# Fitting an antibody to the helices of aureocin

How can a binder cover a greasy surface that is interspersed with positive charges? The helical site on the bacteriocin aureocin, from an unclassified Streptomyces, mixes aliphatic and aromatic side chains with lysines. Burying the nonpolar groups is generally favorable, but charged and polar groups need partners to replace the water they lose.

Target sequence: MLLHGNGLLRGALKLRLFSEEQEKMAWLKLAYALIKAGAKYGTKFSKWVWANKSTIMKWSSAGYTVAEIVLFIARAIGAA

Starting antibody Fv: VH: EVQLVESGGGLVQPGGSLRLSCAASGYTLDGYDTNWVRQAPGKGLEWMGWIDTDPSITIYADSVKGRFTFSLDTSKSTAYLQMNSLRAEDTAVYYCARGEIGTPPLYWGQGTLVTVSS VL: DIQMTQSPSSLSASVGDRVTITCKASQNVDDDVAWYQQKPGKAPKALIYSASNLQSGVPYRFSGSGSGTDFTLTISSLQPEDFATYYCQQYDPTSSTFGQGTKVEIK

A model of the two together, with the target as the first chain:
């Protein structure tokens, strides 16, 4: 709970901005790994990755591997 | 044929600013990573980061973060590198290069020289 | 950041020689390594991507190998046009690094 004065609120804002940068970098690394692993499925696969960040992040947070997520995407685009 | 041509290099004093252009032809900028790479005289290559608009992503190397800004004008098929607060160590040939996420930059421009000297 | 260390920093060779250049990553980079050739006053030219895939239009005497941390560029029979500086690159979308370069000179 961050309900304190300006100093604490500024600290929470700094942590939020740092966390957003970390999430951006983590997402890019995951997207890269998926696109590389799913390269044989072509641009339909890579476009799906970019269009579906929240779904992919949910799968990653649930503990699915890159290989498993590649298969989920391949099924979603009609290639599996 | 994919081509990139850099321009806008020249002599600038320390603390000054300069904007470089990268004119692209043979492809559309959106969906590709426009990379910037520099090479100080007699030295190796230094990656500076990349920009794309589809998806909208900009990544800067730590060495240039805060002082340099990448932008794209897809209607002019041109990428821009805005350099501010220039220092002597920014003296280099600046290249733009086309990549894709998952591949290295495979198509390079000829480079443009920036000299930062008083 | 991932450091890429090339060996040797320079070498002298004759036309027809087999030339081997190595590049070591400070941590695992899978096969995300490219090799470039650069001649004086010119832009780098891509030779190899994904550690071992030959770029279109590059002569077959060029080959790449490796994965993880250890990578090699080989020129099976050096030609006059191959005297240049060669760079490896690891390419992660959030941070990328070039090796310091290997100058291949005529003996």
């Amino acid at each position: 709970m961050l309900l304190h004065g300006n100093g604490l609120l500024r600290g929470a804002l700094k942590l939020r901005l740092f966390s957003e940068e970390q999430e951006k970098m983590a997402w890019l690394k995951l997207a890269y790994a998926l696109i590389k692993a799913g390269a044989k499925y072509g641009t339909k696969f890579s476009k799906w990755v970019w269009a579906n960040k929240s779904t992919i992040m949910k799968w990653s947070s649930a503990g699915y591997t890159v290989a498993e997520i590649v298969l989920f995407i391949a099924r979603a685009i009609g290639a599996a | 044929e994919v081509q990139l041509v850099e321009s806008g290099g020249g002599l600038v004093q320390p603390g000054g600013s300069l904007r470089l252009s990268c004119a692209a032809s043979g492809y559309t900028l959106d969906g590709y990573d426009t990379n910037w790479v520099r090479q100080a005289p007699g030295k190796g290559l230094e990656w500076m980061g990349w920009i794309d608009t589809d998806p909208s992503i900009t990544i800067y190397a730590d060495s240039v973060k805060g002082r340099f800004t990448f932008s794209l004008d897809t209607s002019k098929s041109t990428a821009y590198l805005q350099m501010n607060s220039l220092r002597a160590e920014d003296t280099a040939v600046y290249y733009c290069a086309r990549g894709e996420i998952g591949t290295p930059p495979l198509y390079w421009g000829q480079g443009t020289l920036v000299t930062v000297s008083s | 950041d991932i450091q890429m260390t090339q060996s040797p920093s320079s070498l002298s060779a004759s036309v027809g020689d087999r030339v081997t250049i190595t590049c070591k990553a400070s941590q695992n980079v899978d096969d995300d390594v490219a090799w470039y050739q650069q001649k004086p006053g010119k832009a780098p030219k891509a030779l190899i991507y994904s550690a071992s895939n030959l770029q279109s239009g590059v002569p077959y005497r060029f080959s790449g190998s490796g994965s993880g941390t250890d990578f090699t560029l080989t020129i099976s029979s050096l030609q006059p046009e191959d005297f240049a500086t060669y760079y490896c690159q690891q390419y992660d979308p959030t941070s990328s690094t070039f090796g310091q370069g290997t100058k291949v000179e005529i003996k």

The prefixes H: and L: mark the antibody's heavy and light chains, each numbered sequentially, and unprefixed residues belong to the target. All structures and binding outcomes here are computer predictions, not measurements. Each variant is compared with the working design, the best one up to that point.

## H:I101Q

H:I101, in CDR-H3, rests against Y32 and W50. What happens when glutamine replaces it?

Predicted affinity increases, and this variant becomes the working design. Glutamine keeps both aromatic neighbors, reaches I35 and hydrogen-bonds to W50. Meanwhile, Y32 trades its hydrogen bond and packing with L:D32 for the same interactions with H:D33, and also meets H:W50. A long side chain with a polar tip seems to suit this spot, though the surrounding rearrangement may contribute.

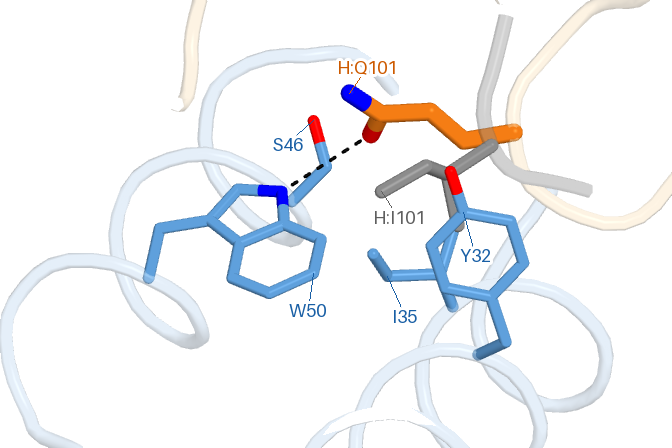
H:I101Q beside Y32, I35, S46 and W50, with the old side chain in gray, the new one in orange and target residues in blue. Throughout, dashed lines are the polar contacts of just the one model drawn; only those that persist from model to model count as bonds in the text.

## H:Q101G

H:Q101 now touches Y32 and I35 and bonds to W50. What does glycine do here?

Computed binding drops sharply, and no reliable pose emerges. Removing the side chain probably empties a central space and loosens the loop.

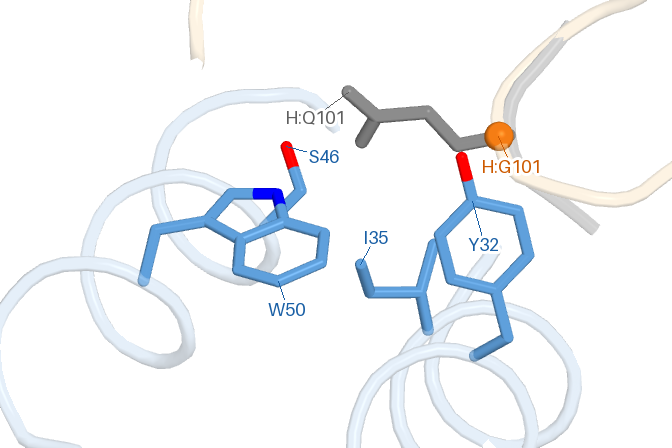
H:Q101G overlaid on the earlier design's pose, with Y32, I35, S46 and W50.

## H:Q101T

How does threonine, also polar, compare with glutamine among Y32, I35 and W50?

It is strongly disfavored by the calculation, again without a dependable pose. Since isoleucine is accommodated and glutamine preferred, the position appears to need size and reach before polarity can help. H:Q101 stays.

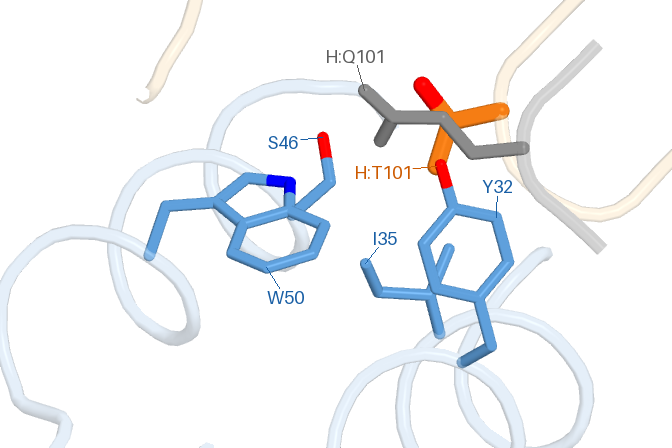
H:Q101T with Y32, I35, S46 and W50.

## L:D92T

In CDR-L3, L:D92 lies against K29 and forms a salt bridge with it. What follows from a change to threonine?

Predicted binding is reduced, so aspartate remains. Threonine makes no lasting target contact, and its neutral hydroxyl is presumably a poor substitute for a carboxylate beside lysine.

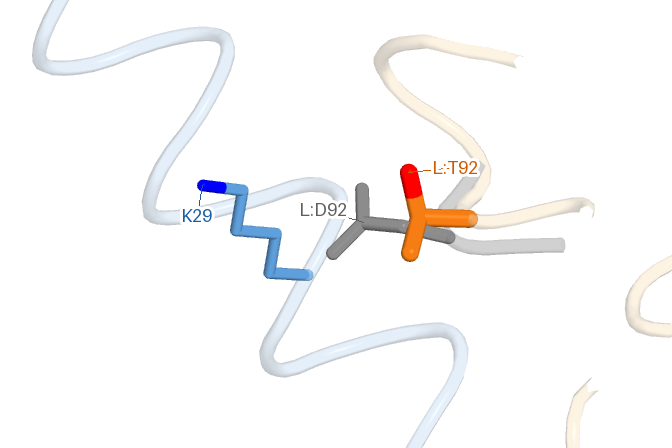
L:D92T near K29.

## H:I59M

H:I59, in CDR-H2, sits against M25 and L28. How does flexible methionine fare there?

The replacement is expected to reduce affinity and is set aside. Methionine keeps L28 but loses M25, suggesting that an unbranched chain fits this patch less well.

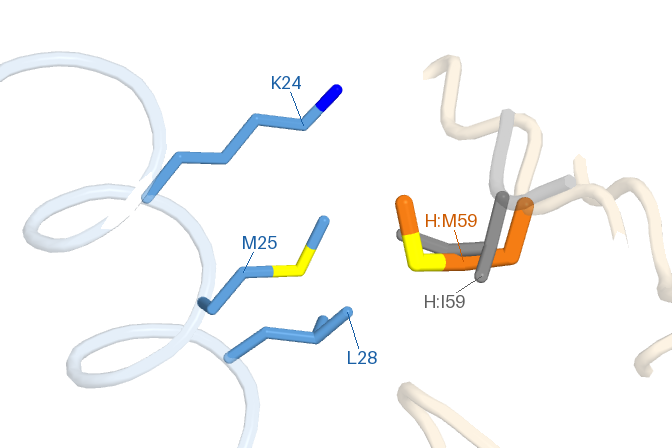
H:I59M with K24, M25 and L28.

## H:I59L

What if H:I59 meets M25 and L28 as its isomer, leucine?

Computed binding goes down, and isoleucine is retained. Leucine still touches both residues, so the contacts alone do not explain the loss. Moving the branch point may subtly worsen the fit.

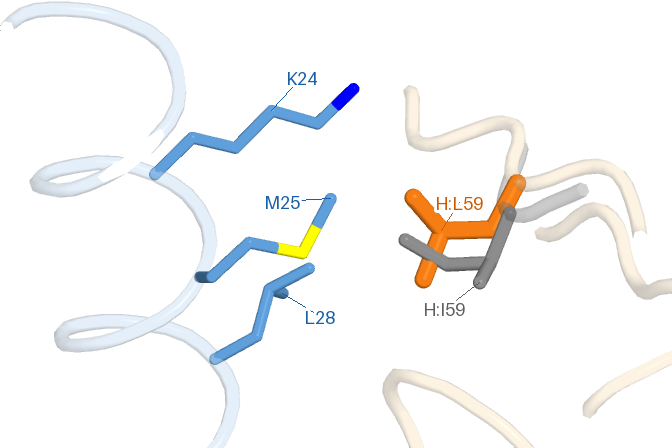
H:I59L with K24, M25 and L28.

## H:D52I

H:D52, in CDR-H2, has no consistent contact with the target. Does isoleucine here make a difference?

Predicted binding is improved, and the working design adopts H:I52. The isoleucine only grazes Y32, while H:Q101 stops packing against W50, so the contacts offer little explanation. One possibility is that removing a charge near the aromatic patch makes the region cheaper to bury.

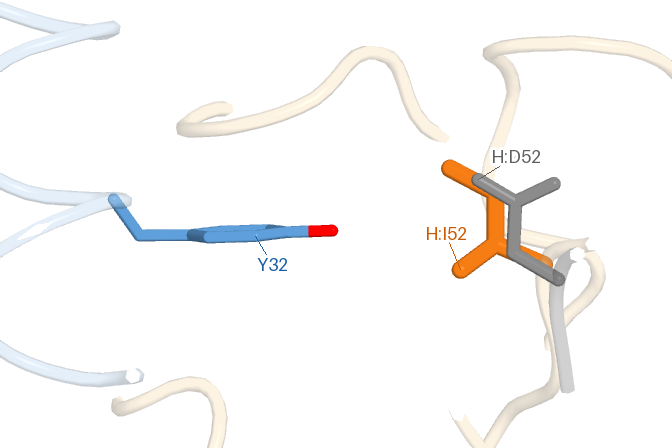
H:D52I near Y32.

## H:I57E

H:I57, also in CDR-H2, contacts L28 and W50. What is the effect of glutamate?

Predicted affinity decreases, so H:I57 stays. Glutamate gives up both contacts and forms a salt bridge with K24. The H:T58 backbone also hydrogen-bonds to K24 and H:Q101 regains its packing on W50, but L:T94 loses L28. The new polar interactions apparently cannot repay the lost hydrophobic cover.

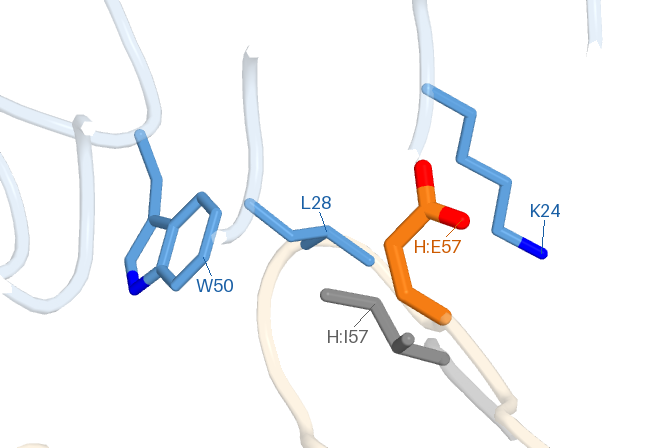
H:I57E with K24, L28 and W50.

## H:G102Q

H:G102, in CDR-H3, only brushes Y32 and K36. What comes of giving it a glutamine side chain?

The calculation disfavors the change, and glycine is kept. Glutamine does lie against I35 and K36, but H:D33 no longer packs on Y32. The added bulk may disturb the seating around that tyrosine, or the loop may need glycine's backbone freedom.

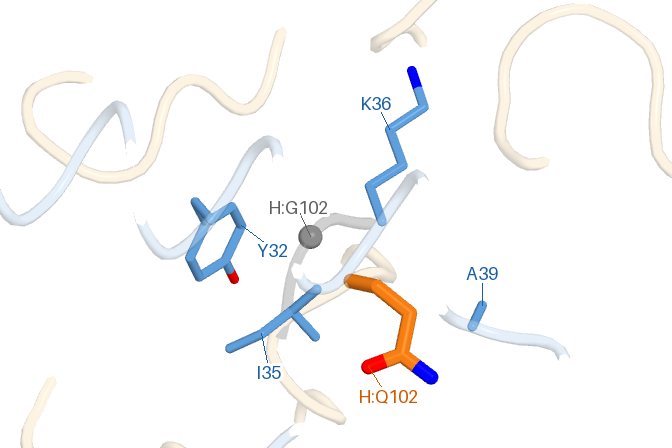
H:G102Q with Y32, I35, K36 and A39.

## L:T94Y

L:T94, in CDR-L3, nestles among M25, L28 and K29. How does tyrosine behave in its place?

Predicted affinity falls steeply, and the complex has no trustworthy pose. The ring is probably too large for the space that threonine fills, and L:T94 remains.

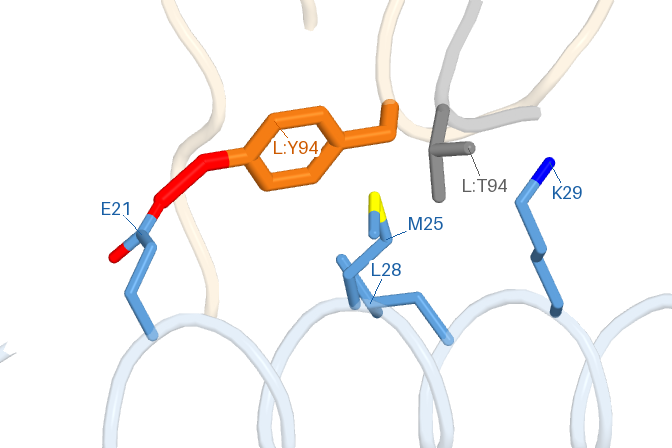
L:T94Y with E21, M25, L28 and K29.

## L:D92L

In the current working design, L:D92 still packs against K29. What does a nonpolar leucine do there?

Computed binding goes down, leaving aspartate in place. Like threonine, leucine has no persistent target contact. Losses with both a polar and a nonpolar neutral residue suggest that negative charge matters beside K29.

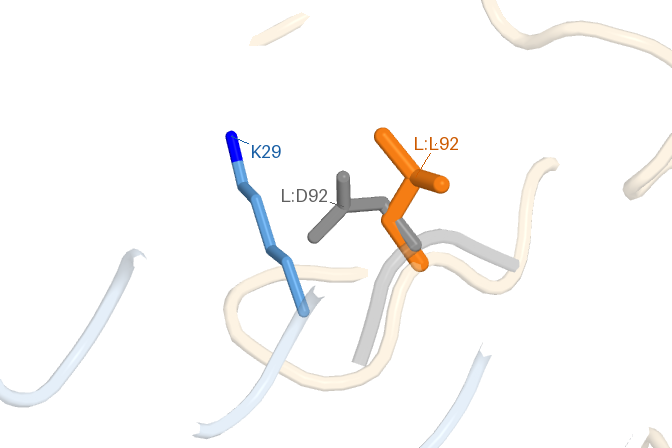
L:D92L near K29.

## H:T103F

H:T103, in CDR-H3, makes no regular contact with the target. What happens with phenylalanine?

This replacement is expected to enhance affinity greatly, and it joins the working design. The ring packs against K36 and A39, with no other contacts lost. It likely covers the small alanine and the hydrocarbon stem of the lysine, leaving the charged tip free for light-chain aspartates.

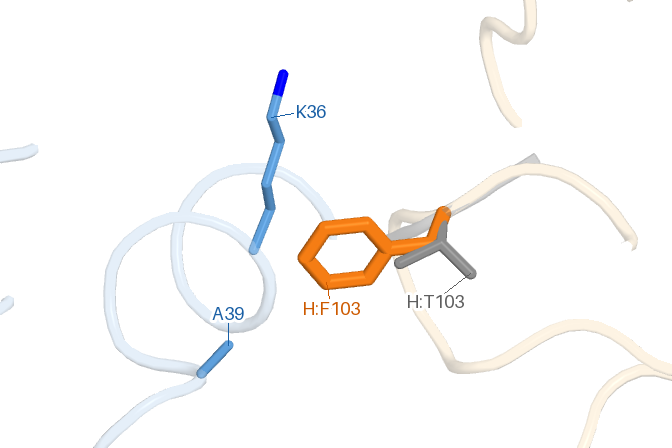
H:T103F with K36 and A39.

## H:I59T

H:I59 continues to cover M25 and L28. How does threonine, branched at the same carbon, compare?

Predicted binding is greatly reduced, so isoleucine stays. Threonine loses M25 and hardly reaches L28. Packing also disappears between H:D33 and Y32, H:Q101 and I35, and L:P93 and L28, although H:D30 gains a salt bridge with K47 and H:I52 meets W50. Together with methionine and leucine, this suggests that both isoleucine's shape and its nonpolar bulk matter.

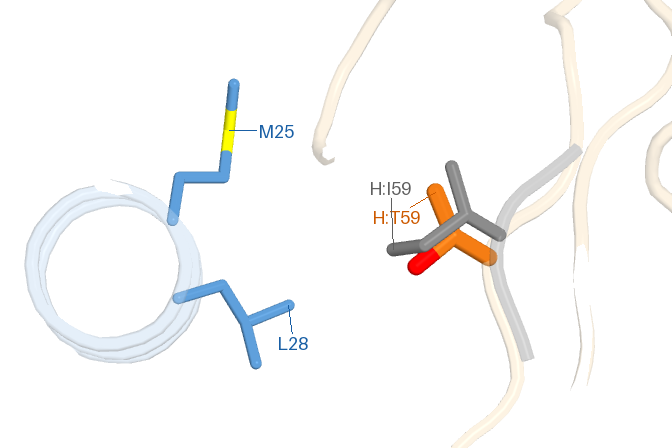
H:I59T with M25 and L28.

## L:N53T

L:N53, in CDR-L2, forms no stable target contact. Does threonine change anything?

Predicted binding is essentially unchanged, and the replacement is not carried forward. Threonine also stays clear of the target, which probably explains the indifference.

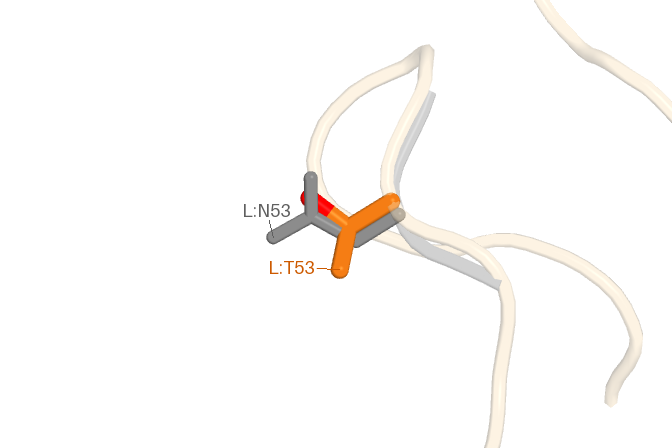
L:N53T, with no target residue close enough to draw.

## L:V33L

L:V33, in CDR-L1, likewise does not engage the target. What about the larger leucine?

Computed binding stays about level, and the working design keeps valine. Leucine gains no steady contact, so this conservative change seems to go unfelt at the interface.

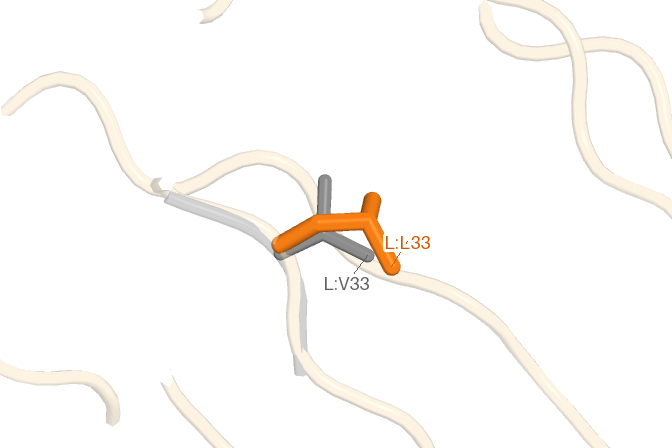
L:V33L, with no target residue near enough to show.

## The resulting design

The best design carries H:D52I/H:I101Q/H:T103F. Its predicted binding is far better than that of the starting antibody, and its interface is modelled with confidence.

Final sequence: VH: EVQLVESGGGLVQPGGSLRLSCAASGYTLDGYDTNWVRQAPGKGLEWMGWIITDPSITIYADSVKGRFTFSLDTSKSTAYLQMNSLRAEDTAVYYCARGEQGFPPLYWGQGTLVTVSS VL: DIQMTQSPSSLSASVGDRVTITCKASQNVDDDVAWYQQKPGKAPKALIYSASNLQSGVPYRFSGSGSGTDFTLTISSLQPEDFATYYCQQYDPTSSTFGQGTKVEIK

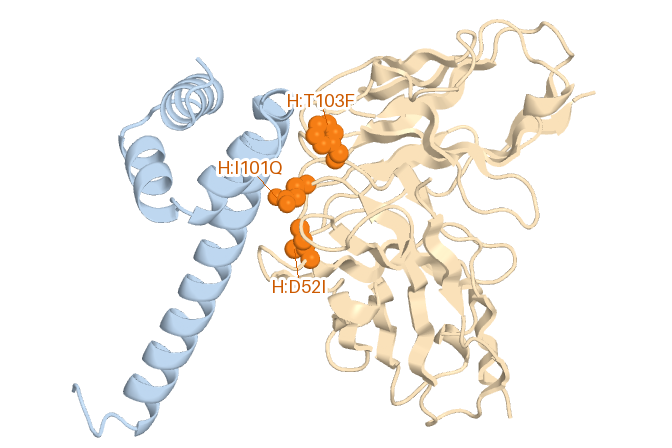
The whole final complex, with the target in pale blue, the binder in pale orange and side chains that differ from the start as orange spheres.

## What this target wants

The predictions favor close-fitting cover of M25, L28, Y32 and W50. Isoleucines at H:57 and H:59 and a compact threonine at L:94 supply much of it, supported by H:W50, H:P55 and L:P93. H:D33 hydrogen-bonds to Y32. In CDR-H3, the preferred pattern is a long, polar-tipped glutamine at H:101 that bonds to W50, glycine at H:102, and an aromatic ring at H:103 over K36 and A39. Isoleucine is favored over aspartate at H:52, for uncertain reasons.

Acidic side chains belong where they can meet lysines without sacrificing packing: L:D92 at K29, and L:D31 and L:D32 at K36. The calculations argue against shortening H:101, reshaping H:59, enlarging H:102 or L:94, neutralizing L:92, or trading the hydrophobic contacts of H:57 for a salt bridge.